Student: One phenylalanine on the target's surface catches my eye. It is a large aromatic ring on a strand, close to a loop of mostly small and polar residues. The target is a MoaD family protein from Thermococcus sp. LS2, and the binder is a nanobody. Here are the two sequences I start from, each numbered straight along its chain.
Target: MKTVHLMYAGKVSEITGKLKEDIKIDDECTVYDLLKKLTMRYTPGFKKEVFDPEKAETMPDVIILINGSIVRDFNKKLNDGDFVSILQAVSGG
Starting binder: QVQLQESGGGLVQPGGSLRLSCAASGSISGIIQLGWYRQPPGKQREWVATITIDDDKFYADSVKGRFAISRDNAKNTVYLQMNDLKPEDTAVYYCNAVKGPDVSWGQGTQVTVSS

Predicted complex (target, then binder):
Amino acid sequence: MKTVHLMYAGKVSEITGKLKEDIKIDDECTVYDLLKKLTMRYTPGFKKEVFDPEKAETMPDVIILINGSIVRDFNKKLNDGDFVSILQAVSGG
Amino acid sequence: QVQLQESGGGLVQPGGSLRLSCAASGSISGIIQLGWYRQPPGKQREWVATITIDDDKFYADSVKGRFAISRDNAKNTVYLQMNDLKPEDTAVYYCNAVKGPDVSWGQGTQVTVSS
């Protein structure tokens, strides 16, 4: 059992209603698995604005950071204590 | 464990500029992200900008093109250059730092944009 620390910014925080939360995950959880879990937890807004688990794609303006580094490979396994930031900048700014 | 102190706020006319500073001290080794948030009057705290350990920079849509985040590692200080200020930018501005599981916050600095 691992714990990851999430921080949400932009409209993602409006969808979740939180600036941050901690989530317990299993040892084999990937970034995709985490995003899918969040999509199910924060229905329907997370799927519409952040991540489509059927396409395995984020919206264009969504950035995933793990420990301060951009991650684009959703098959990456999460480690205990990872700090995951999910940022959305709305285009037109 | 990380102490943050903002400065540089004040009263400015629309179209003006301010530079905010946030000095980090204490156990600052291992900070992975630094950021600016703001709390407008009567509203919830909202994200403004983030700079990462890799020097990647991200901005909320409402400030993109007007605000610039930067840092000076020798001074352990993060900056927010705010240009073309508007009345809706009026808020208490907070910096934060992410280190391991923890997010530390400063005390805030007031920015007021008034015609």
């Amino acid at each position: 059992m691992k714990t990851v620390h999430l921080m949400y910014a932009g409209k993602v925080s409006e969808i979740t209603g939180k600036l941050k939360e901690d989530i317990k995950i299993d040892d084999e959880c990937t970034v995709y698995d985490l995003l899918k879990k969040l999509t199910m937890r924060y229905t329907p807004g997370f799927k519409k604005e952040v991540f489509d688990p059927e396409k395995a794609e984020t919206m264009p303006d969504v950035i995933i950071l793990i420990n301060g580094s951009i991650v684009r490979d959703f098959n990456k396994k999460l480690n205990d204590g990872d700090f995951v930031s999910i940022l959305q900048a709305v285009s037109g700014g | 464990q990380v102490q943050l102190q903002e400065s540089g706020g004040g009263l400015v006319q629309p179209g003006g500029s301010l530079r905010l500073s946030c000095a980090a001290s204490g156990s600052i080794s291992g900070i992975i992200q630094l950021g600016w948030y703001r709390q407008p009057p009567g509203k919830q705290r909202e994200w403004v900008a983030t700079i990462t350990i890799d020097d990647d920079k991200f901005y909320a849509d409402s400030v993109k093109g007007r605000f610039a985040i930067s840092r000076d590692n020798a001074k352990n200080t993060v900056y927010l250059q705010m240009n073309d200020l508007k009345p809706e930018d009026t808020a208490v501005y907070y910096c934060n730092a992410v280190k391991g599981p923890d997010v530390s916050w400063g005390q805030g600095t007031q920015v007021t944009v008034s015609s």

Tutor: That ring is the target's Phe83, a good landmark. Around it lie the loop from Asn67 to Ile70, a greasy patch that includes Ile63, Leu65 and Leu87, and the chain's tail from Ala89 to Gly93. Keep in mind that the structures and the effects on binding are all estimated by computer, and no experiment has tested them. We compare each mutant with the incumbent, the best design so far.

Student: Start with CDR1, where the binder's Ile32 faces Phe83. Is Ile32 to Phe predicted to be deleterious to binding of the target?

Tutor: No; it is predicted to be advantageous, and the mutant becomes the incumbent. Ile32 already touches the target's Asn67 and Phe83, and Phe32 keeps both. Next door, the binder's Gln33 shifts from target Gly68 to Leu65. My inference is that a larger, aromatic side chain suits a neighbor that is itself aromatic.

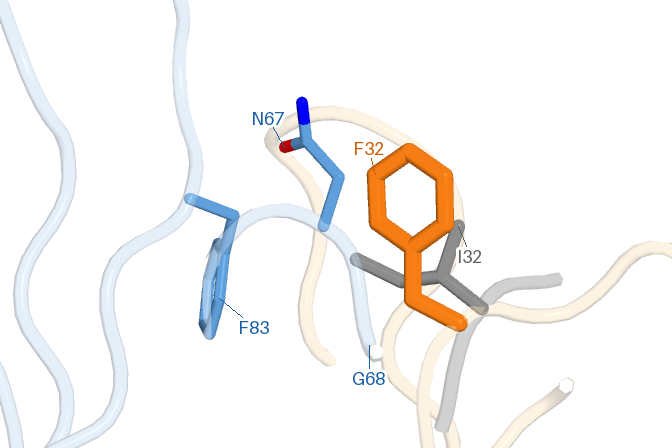
Ile32 to Phe in the binder, with the old side chain in gray, the new one in orange, and the target's Asn67, Gly68 and Phe83 in blue. In every panel, a dashed line is a polar contact in that particular model; the text counts only contacts that most of the models share.

Student: Now two changes together: Tyr59 to His at the end of CDR2, and Pro101 to Asp in CDR3. Do they leave the predicted affinity of the binder intact?

Tutor: No, the predicted affinity drops, so neither is kept. His59 retains the backbone hydrogen bond to the target's Val90 but loses Tyr59's contact with Gly92. Asp101 still touches target His5, as Pro101 does. Phe32 also loses its hold on Phe83. The pair can't be separated, so the blame stays undivided.

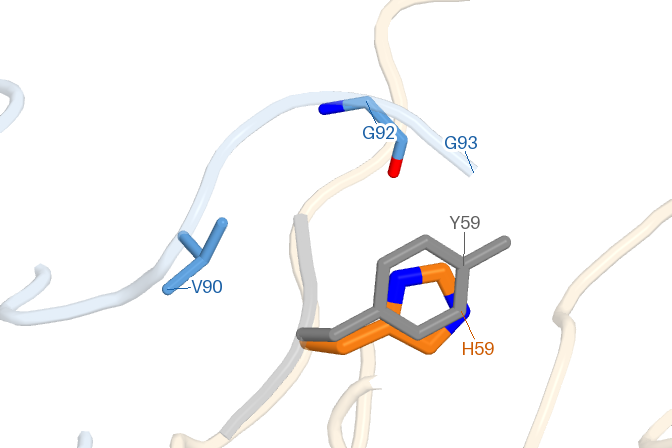
Tyr59 to His in the binder, beside the target's Val90, Gly92 and Gly93.

Student: Back to position 32 in CDR1, with Phe32 to Leu. Does this change hurt the binder's predicted binding?

Tutor: Yes, it hurts predicted binding badly, and the incumbent stays. Leu32 still rests on the target's Asn67 but no longer reaches Phe83. Contacts elsewhere go too: Gln33 with Leu65, Tyr37 with Met7, and Val103 with Lys20. Leucine is greasy but smaller and has no ring, which probably matters here.

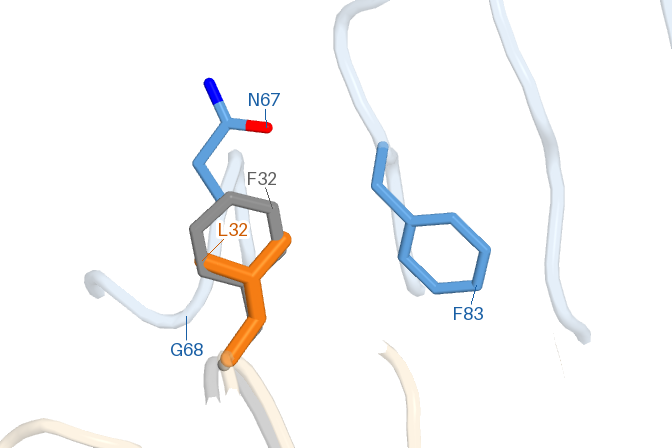
Phe32 to Leu in the binder, beside the target's Asn67, Gly68 and Phe83.

Student: Another pair: Gln33 to Glu in CDR1 and Tyr59 to Arg in CDR2. Is this combination predicted to be deleterious to binding of the target?

Tutor: No; it is predicted to be advantageous, and both changes carry forward. Glu33 does what Gln33 does, touching the target's Leu65 and hydrogen-bonding to Ser85. Arg59 keeps the backbone hydrogen bond to Val90 and trades Gly92 for Gly93. The binder's Trp105 also picks up Met7. These are small shifts, and they don't show which change helps.

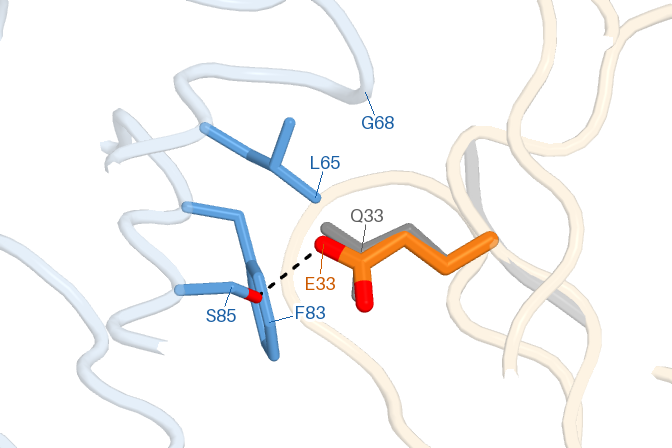
Gln33 to Glu in the binder, beside the target's Leu65, Gly68, Phe83 and Ser85.

Student: What about a positive charge at position 32, Phe32 to Lys? Does it leave the predicted affinity intact?

Tutor: No, the predicted affinity drops sharply, and Phe32 stays. Lys32 keeps the target's Asn67 but loses Phe83. Around it, Glu33 swaps Leu65 for Gly68, Phe58 gains Leu65, and Tyr37 lets go of Met7. A likely reason is that a charged, flexible chain is a poor substitute for an aromatic ring against Phe83.

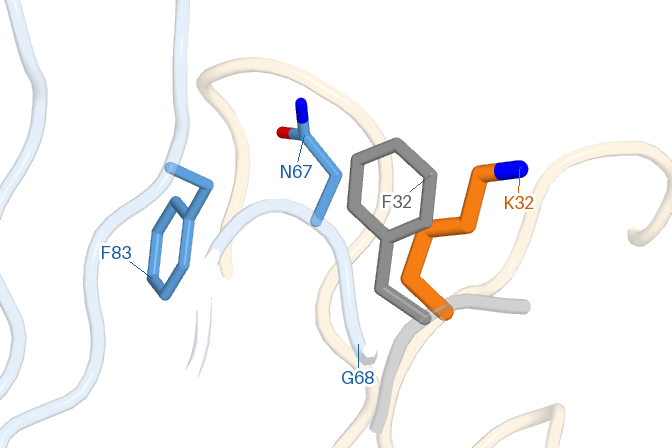
Phe32 to Lys in the binder, beside the target's Asn67, Gly68 and Phe83.

Student: Next, Thr52 to Ile in CDR2, where the threonine rests against the target's Leu65. Does the change hurt the binder's predicted binding?

Tutor: Yes, it hurts predicted binding severely, so Thr52 stays. Ile52 might look at home beside a leucine, yet the model can't place it with any certainty. That leaves no trustworthy contact to compare with the old one, and the cause remains open.

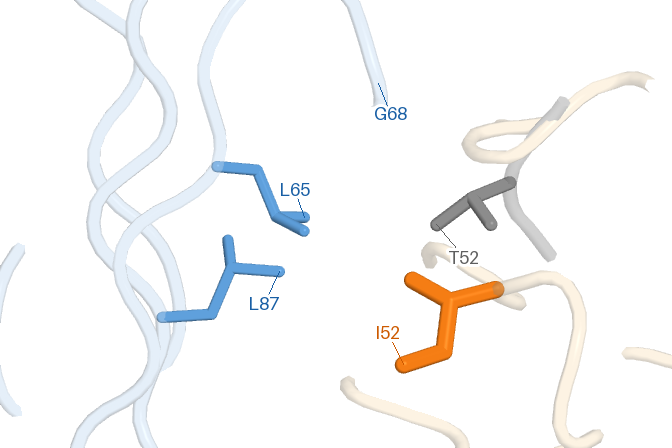
Thr52 to Ile in the binder, beside the target's Leu65, Gly68 and Leu87.

Student: Consider Lys57 to His in CDR2 along with Val103 to Phe in CDR3. Is the pair predicted to be deleterious to binding of the target?

Tutor: Yes, strongly deleterious by prediction, and the incumbent is unchanged. Lys57 holds the target's Gly92 through a backbone hydrogen bond, while His57 has no lasting contact. Phe103 touches the same Met7, Lys20 and Phe83 as Val103. Elsewhere, Glu33 loses Leu65, Tyr37 loses Met7 and Trp47 loses Leu87. Either change could be responsible.

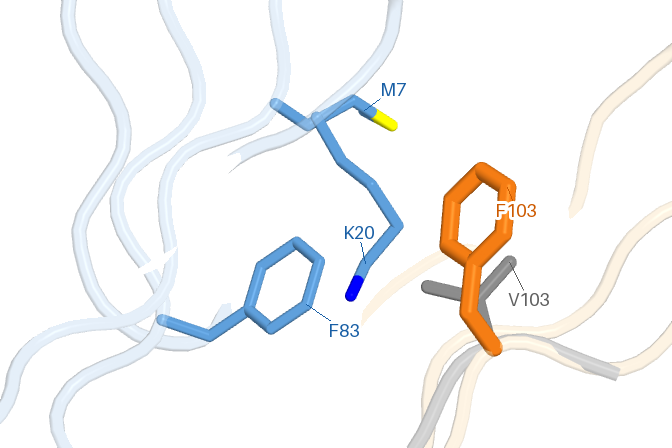
Val103 to Phe in the binder, beside the target's Met7, Lys20 and Phe83.

Student: Suppose the aromatic ring moves: Phe32 to Ser in CDR1, with Val98 to Phe in CDR3. Does that leave the predicted affinity intact?

Tutor: No, the predicted affinity falls a long way, and neither change is kept. Ser32 holds on to the target's Asn67 but not Phe83. Phe98 keeps Val98's contact with Phe83 and adds Met7. Even so, Glu33 loses Leu65 and Val103 loses Lys20, while Thr52 gains Gly68 and Phe58 gains Leu65. It seems that a ring at 98 doesn't make up for a small, polar residue at 32, though the two aren't tested apart.

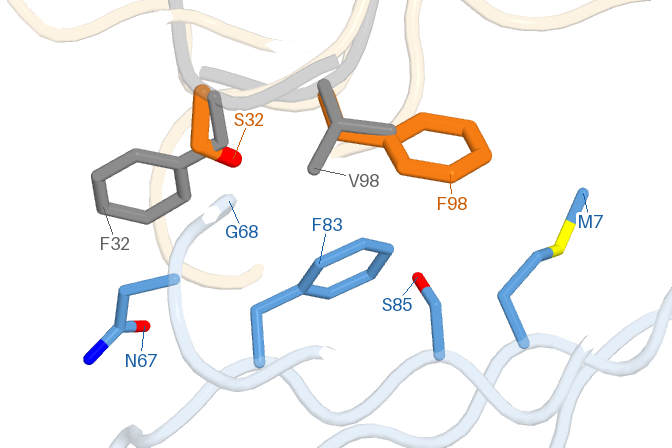
Phe32 to Ser and Val98 to Phe in the binder, beside the target's Met7, Asn67, Gly68, Phe83 and Ser85.

Student: Then keep rings at both sites: Phe32 to Trp in CDR1 and Phe58 to Tyr in CDR2. Do these changes hurt the binder's predicted binding?

Tutor: Yes, they hurt predicted binding greatly, and both phenylalanines remain. Trp32 still meets the target's Asn67 and Phe83. Tyr58 keeps Ile63 and Ala89, gives up Ile70 and Ser91, and gains Leu65 and Leu87. Trp47 exchanges Leu87 for Gly10. Contacts are rearranged more than lost, so they don't account for so large a fall.

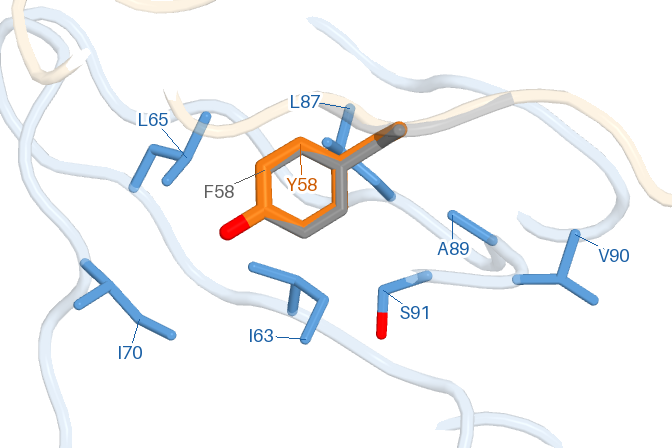
Phe58 to Tyr in the binder, beside the target's Ile63, Leu65, Ile70, Leu87, Ala89, Val90 and Ser91.

Student: Staying in CDR2, take Asp54 to Glu with Phe58 to Gly. Is that predicted to be deleterious to binding of the target?

Tutor: Yes, heavily deleterious by prediction, and the incumbent holds. Asp54 hydrogen-bonds to the target's Ser69, and Phe58 covers Ile63, Ile70, Ala89 and Ser91. Neither Glu54 nor Gly58 gets a reliable position. Glycine has no side chain to fill the space a phenylalanine leaves, a plausible part of the loss, but the share due to Glu54 is unknown.

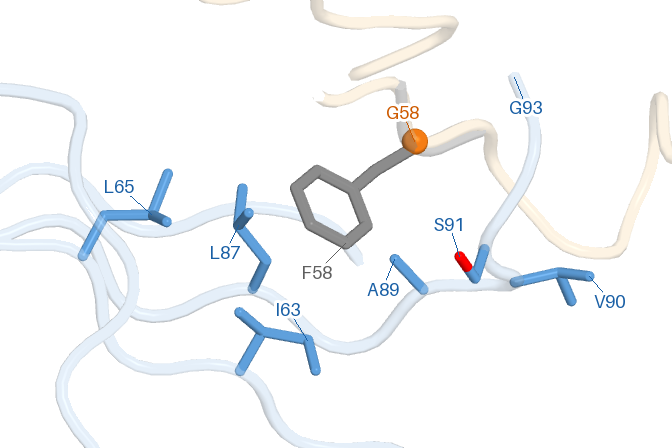
Phe58 to Gly in the binder, laid onto the earlier design's pose, beside the target's Ile63, Leu65, Leu87, Ala89, Val90, Ser91 and Gly93.

Student: Go the other way at that site, with Phe58 to Trp alone. Does it leave the predicted affinity intact?

Tutor: No, the predicted affinity drops steeply, and Phe58 stays. Trp58 keeps every target contact of Phe58 and adds Leu87 and Val90. Meanwhile Thr52 slides from Leu65 to Gly68, and Glu33 also loses Leu65. Perhaps the bulkier side chain crowds its neighbors; more contact at one position doesn't guarantee a better interface.

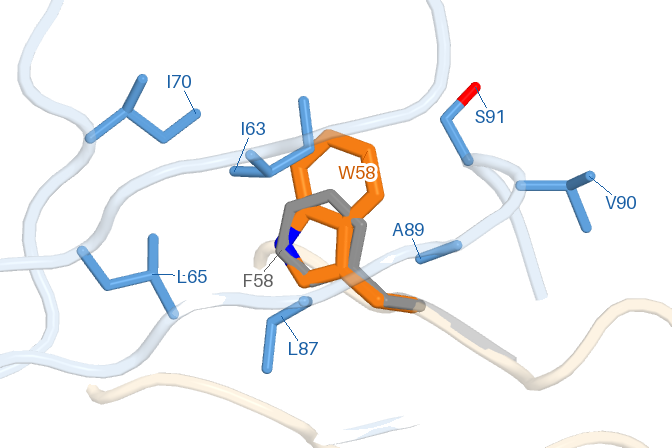
Phe58 to Trp in the binder, beside the target's Ile63, Leu65, Ile70, Leu87, Ala89, Val90 and Ser91.

Student: Asp56, also in CDR2, only grazes the target's Ile70. Does Asp56 to Trp hurt the binder's predicted binding?

Tutor: Yes, it hurts predicted binding a great deal, so Asp56 stays. Trp56 does settle against Ile70, but the surroundings change. Glu33 leaves Leu65 for Gly68, Ile53 loses Gly68, and Asp54 loses its hydrogen bond to Ser69. Phe32 gains Gly68 and Tyr37 gains Leu19. The large side chain may gain its own contact at its neighbors' expense.

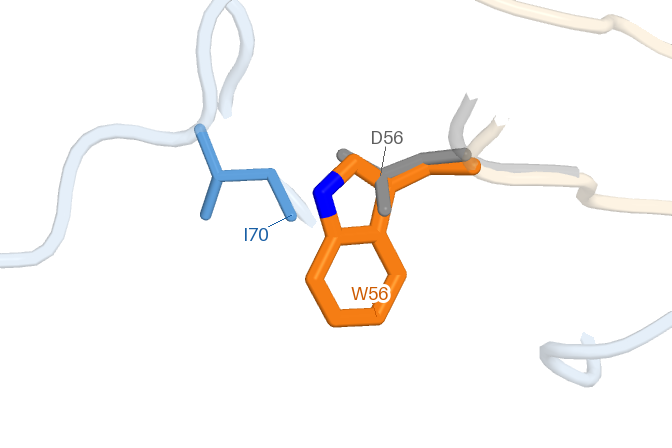
Asp56 to Trp in the binder, beside the target's Ile70.

Student: Two adjacent changes in CDR1: Phe32 to Asn and Glu33 to Pro. Are they predicted to be deleterious to binding of the target?

Tutor: Yes, very deleterious by prediction, and the incumbent stands. Phe32 brings contacts with the target's Asn67 and Phe83; Glu33 brings Leu65 and the hydrogen bond to Ser85. Neither replacement can be placed dependably. Asparagine lacks a ring and proline's side chain can't hydrogen-bond, so both could contribute, in unknown proportion.

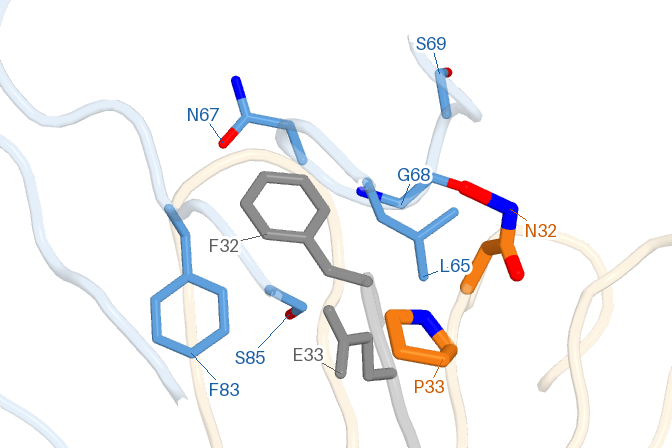
Phe32 to Asn and Glu33 to Pro in the binder, beside the target's Leu65, Asn67, Gly68, Ser69, Phe83 and Ser85.

Student: Now position 54 of CDR2 by itself, Asp54 to Met. Does the change leave the predicted affinity intact?

Tutor: No, the predicted affinity drops markedly, and Asp54 is retained. Its hydrogen bond to the target's Ser69 disappears, and Met54 merely brushes Gly68 and Ser69. Phe58 gains Leu65, but Glu33 loses it and Trp47 loses Leu87. The simplest reading is that a greasy side chain can't replace a polar, charged one beside a serine.

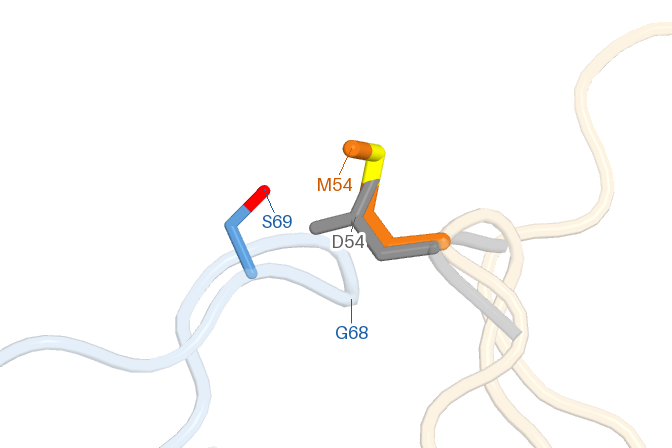
Asp54 to Met in the binder, beside the target's Gly68 and Ser69.

Student: Next come neighbors in CDR2, Thr52 to Leu and Ile53 to Thr. Do they hurt the binder's predicted binding?

Tutor: Yes, they hurt predicted binding severely, and both originals stay. Thr52 sits on the target's Leu65 and Ile53 on Gly68; neither Leu52 nor Thr53 has a position worth trusting. Thr52 to Ile also fails alone, so position 52 is a suspect, but the part played by Thr53 can't be told.

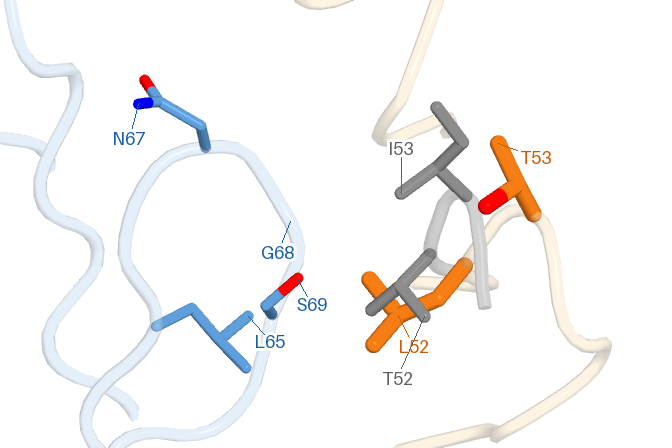
Thr52 to Leu and Ile53 to Thr in the binder, beside the target's Leu65, Asn67, Gly68 and Ser69.

Student: Try Ile53 to Lys in CDR2 with Gly100 to His in CDR3. Is this mutant predicted to be deleterious to binding of the target?

Tutor: No; it is predicted to be advantageous, and both changes join the incumbent. Lys53 keeps the target's Gly68 and adds a hydrogen bond to Ser69. Gly100 hardly meets Phe83, whereas His100 touches Phe83 and Gly81 and hydrogen-bonds to Gly81's backbone. There are losses as well: Tyr37 and Val103 leave Met7, and Pro101 leaves His5. Tyr37 gains Leu19, Trp47 gains Gly10 and Val98 gains Met7. The new polar contacts are a reasonable explanation, but the credit is shared.

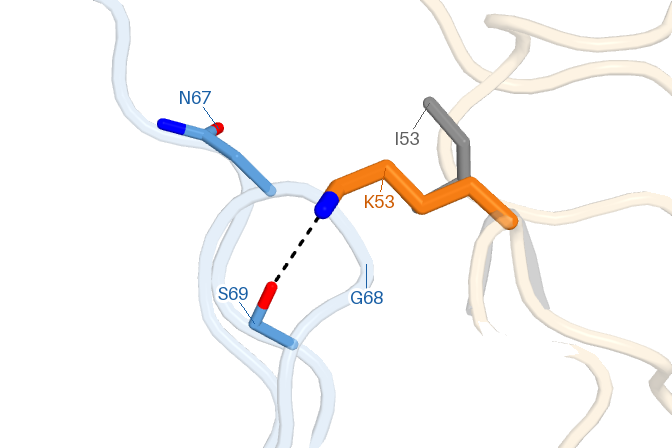
Ile53 to Lys in the binder, beside the target's Asn67, Gly68 and Ser69.

Student: What if methionine goes in twice, Phe32 to Met in CDR1 and Lys53 to Met in CDR2? Does that leave the predicted affinity intact?

Tutor: No, the predicted affinity drops far below the incumbent's, so Phe32 and Lys53 stay. Met32 still reaches the target's Asn67 and Phe83, but Met53 has no stable contact, and the hydrogen bond to Ser69 is gone. Glu33 turns from Leu65 to Gly68, bonding to its backbone, and Thr52 gains Gly68. Trp47 loses Gly10 and Leu87. Methionine can't offer lysine's charged group, a probable factor, though the two changes aren't separated.

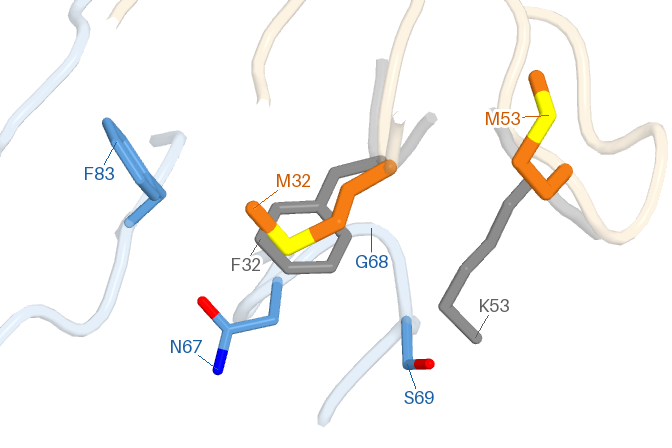
Phe32 to Met and Lys53 to Met in the binder, beside the target's Asn67, Gly68, Ser69 and Phe83.

Student: And Glu33 back to Gln in CDR1, on the current incumbent. Does it hurt the binder's predicted binding?

Tutor: No, predicted binding is essentially unchanged, and the incumbent keeps Glu33. Gln33 holds the target's Leu65 and the hydrogen bond to Ser85, and also touches Gly68. Both side chains are polar and similar in size, so the negative charge itself probably matters little here.

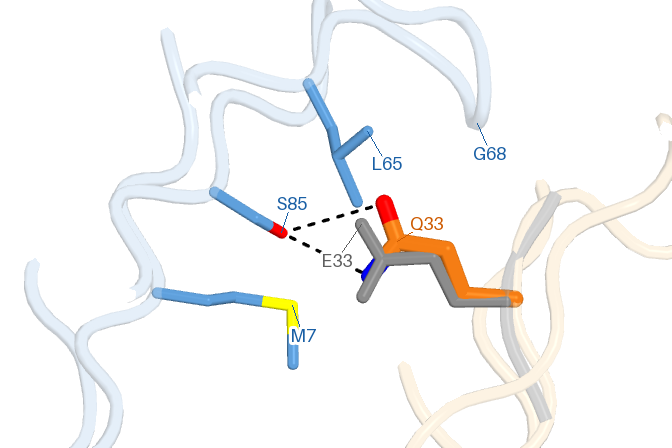
Glu33 to Gln in the binder, beside the target's Met7, Leu65, Gly68 and Ser85.

Student: So which design comes out on top, and how does it differ from the start?

Tutor: It carries Phe32, Glu33, Lys53, Arg59 and His100, and its predicted binding is far better than the starting design's.
Final binder: QVQLQESGGGLVQPGGSLRLSCAASGSISGIFELGWYRQPPGKQREWVATITKDDDKFRADSVKGRFAISRDNAKNTVYLQMNDLKPEDTAVYYCNAVKHPDVSWGQGTQVTVSS

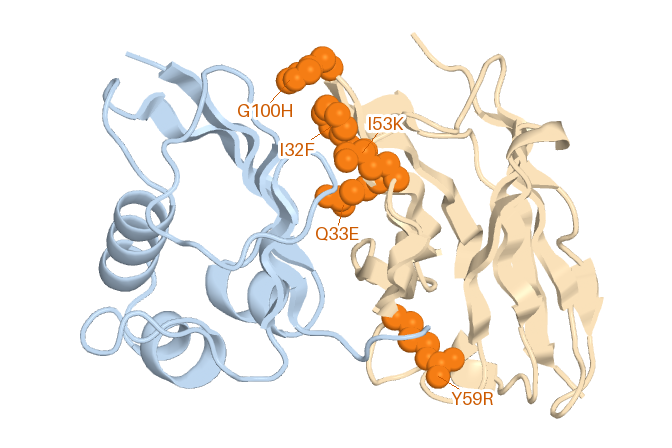
The whole final complex, with the target in pale blue, the binder in pale orange, and the side chains that differ from the start as orange spheres.

Student: What does this target want from a binder, then?

Tutor: The predictions favor phenylalanine at binder position 32, against the target's Phe83 and Asn67. Leucine and lysine each fail there alone; serine, asparagine, tryptophan and methionine fail only in company, so their verdicts are less certain. Phenylalanine also suits position 58, over the greasy patch and the tail. Tryptophan is too much there, while tyrosine and glycine are tested only in pairs.

Between these anchors, the predictions favor polar side chains. Position 54 wants aspartate for Ser69, and position 52 wants threonine beside Leu65. Position 33 accepts glutamate or glutamine, both able to bond to Ser85. Lysine at 53 and histidine at 100 look useful for Ser69 and Gly81, but they arrive together, as do Glu33 and Arg59, so their separate worth is unsettled.

What to avoid is trading a polar residue for a greasy one just because a greasy neighbor is near, as at position 52, or adding bulk for one extra contact, as with tryptophan at 56. By these predictions, a change has to suit the whole interface, not only its own spot.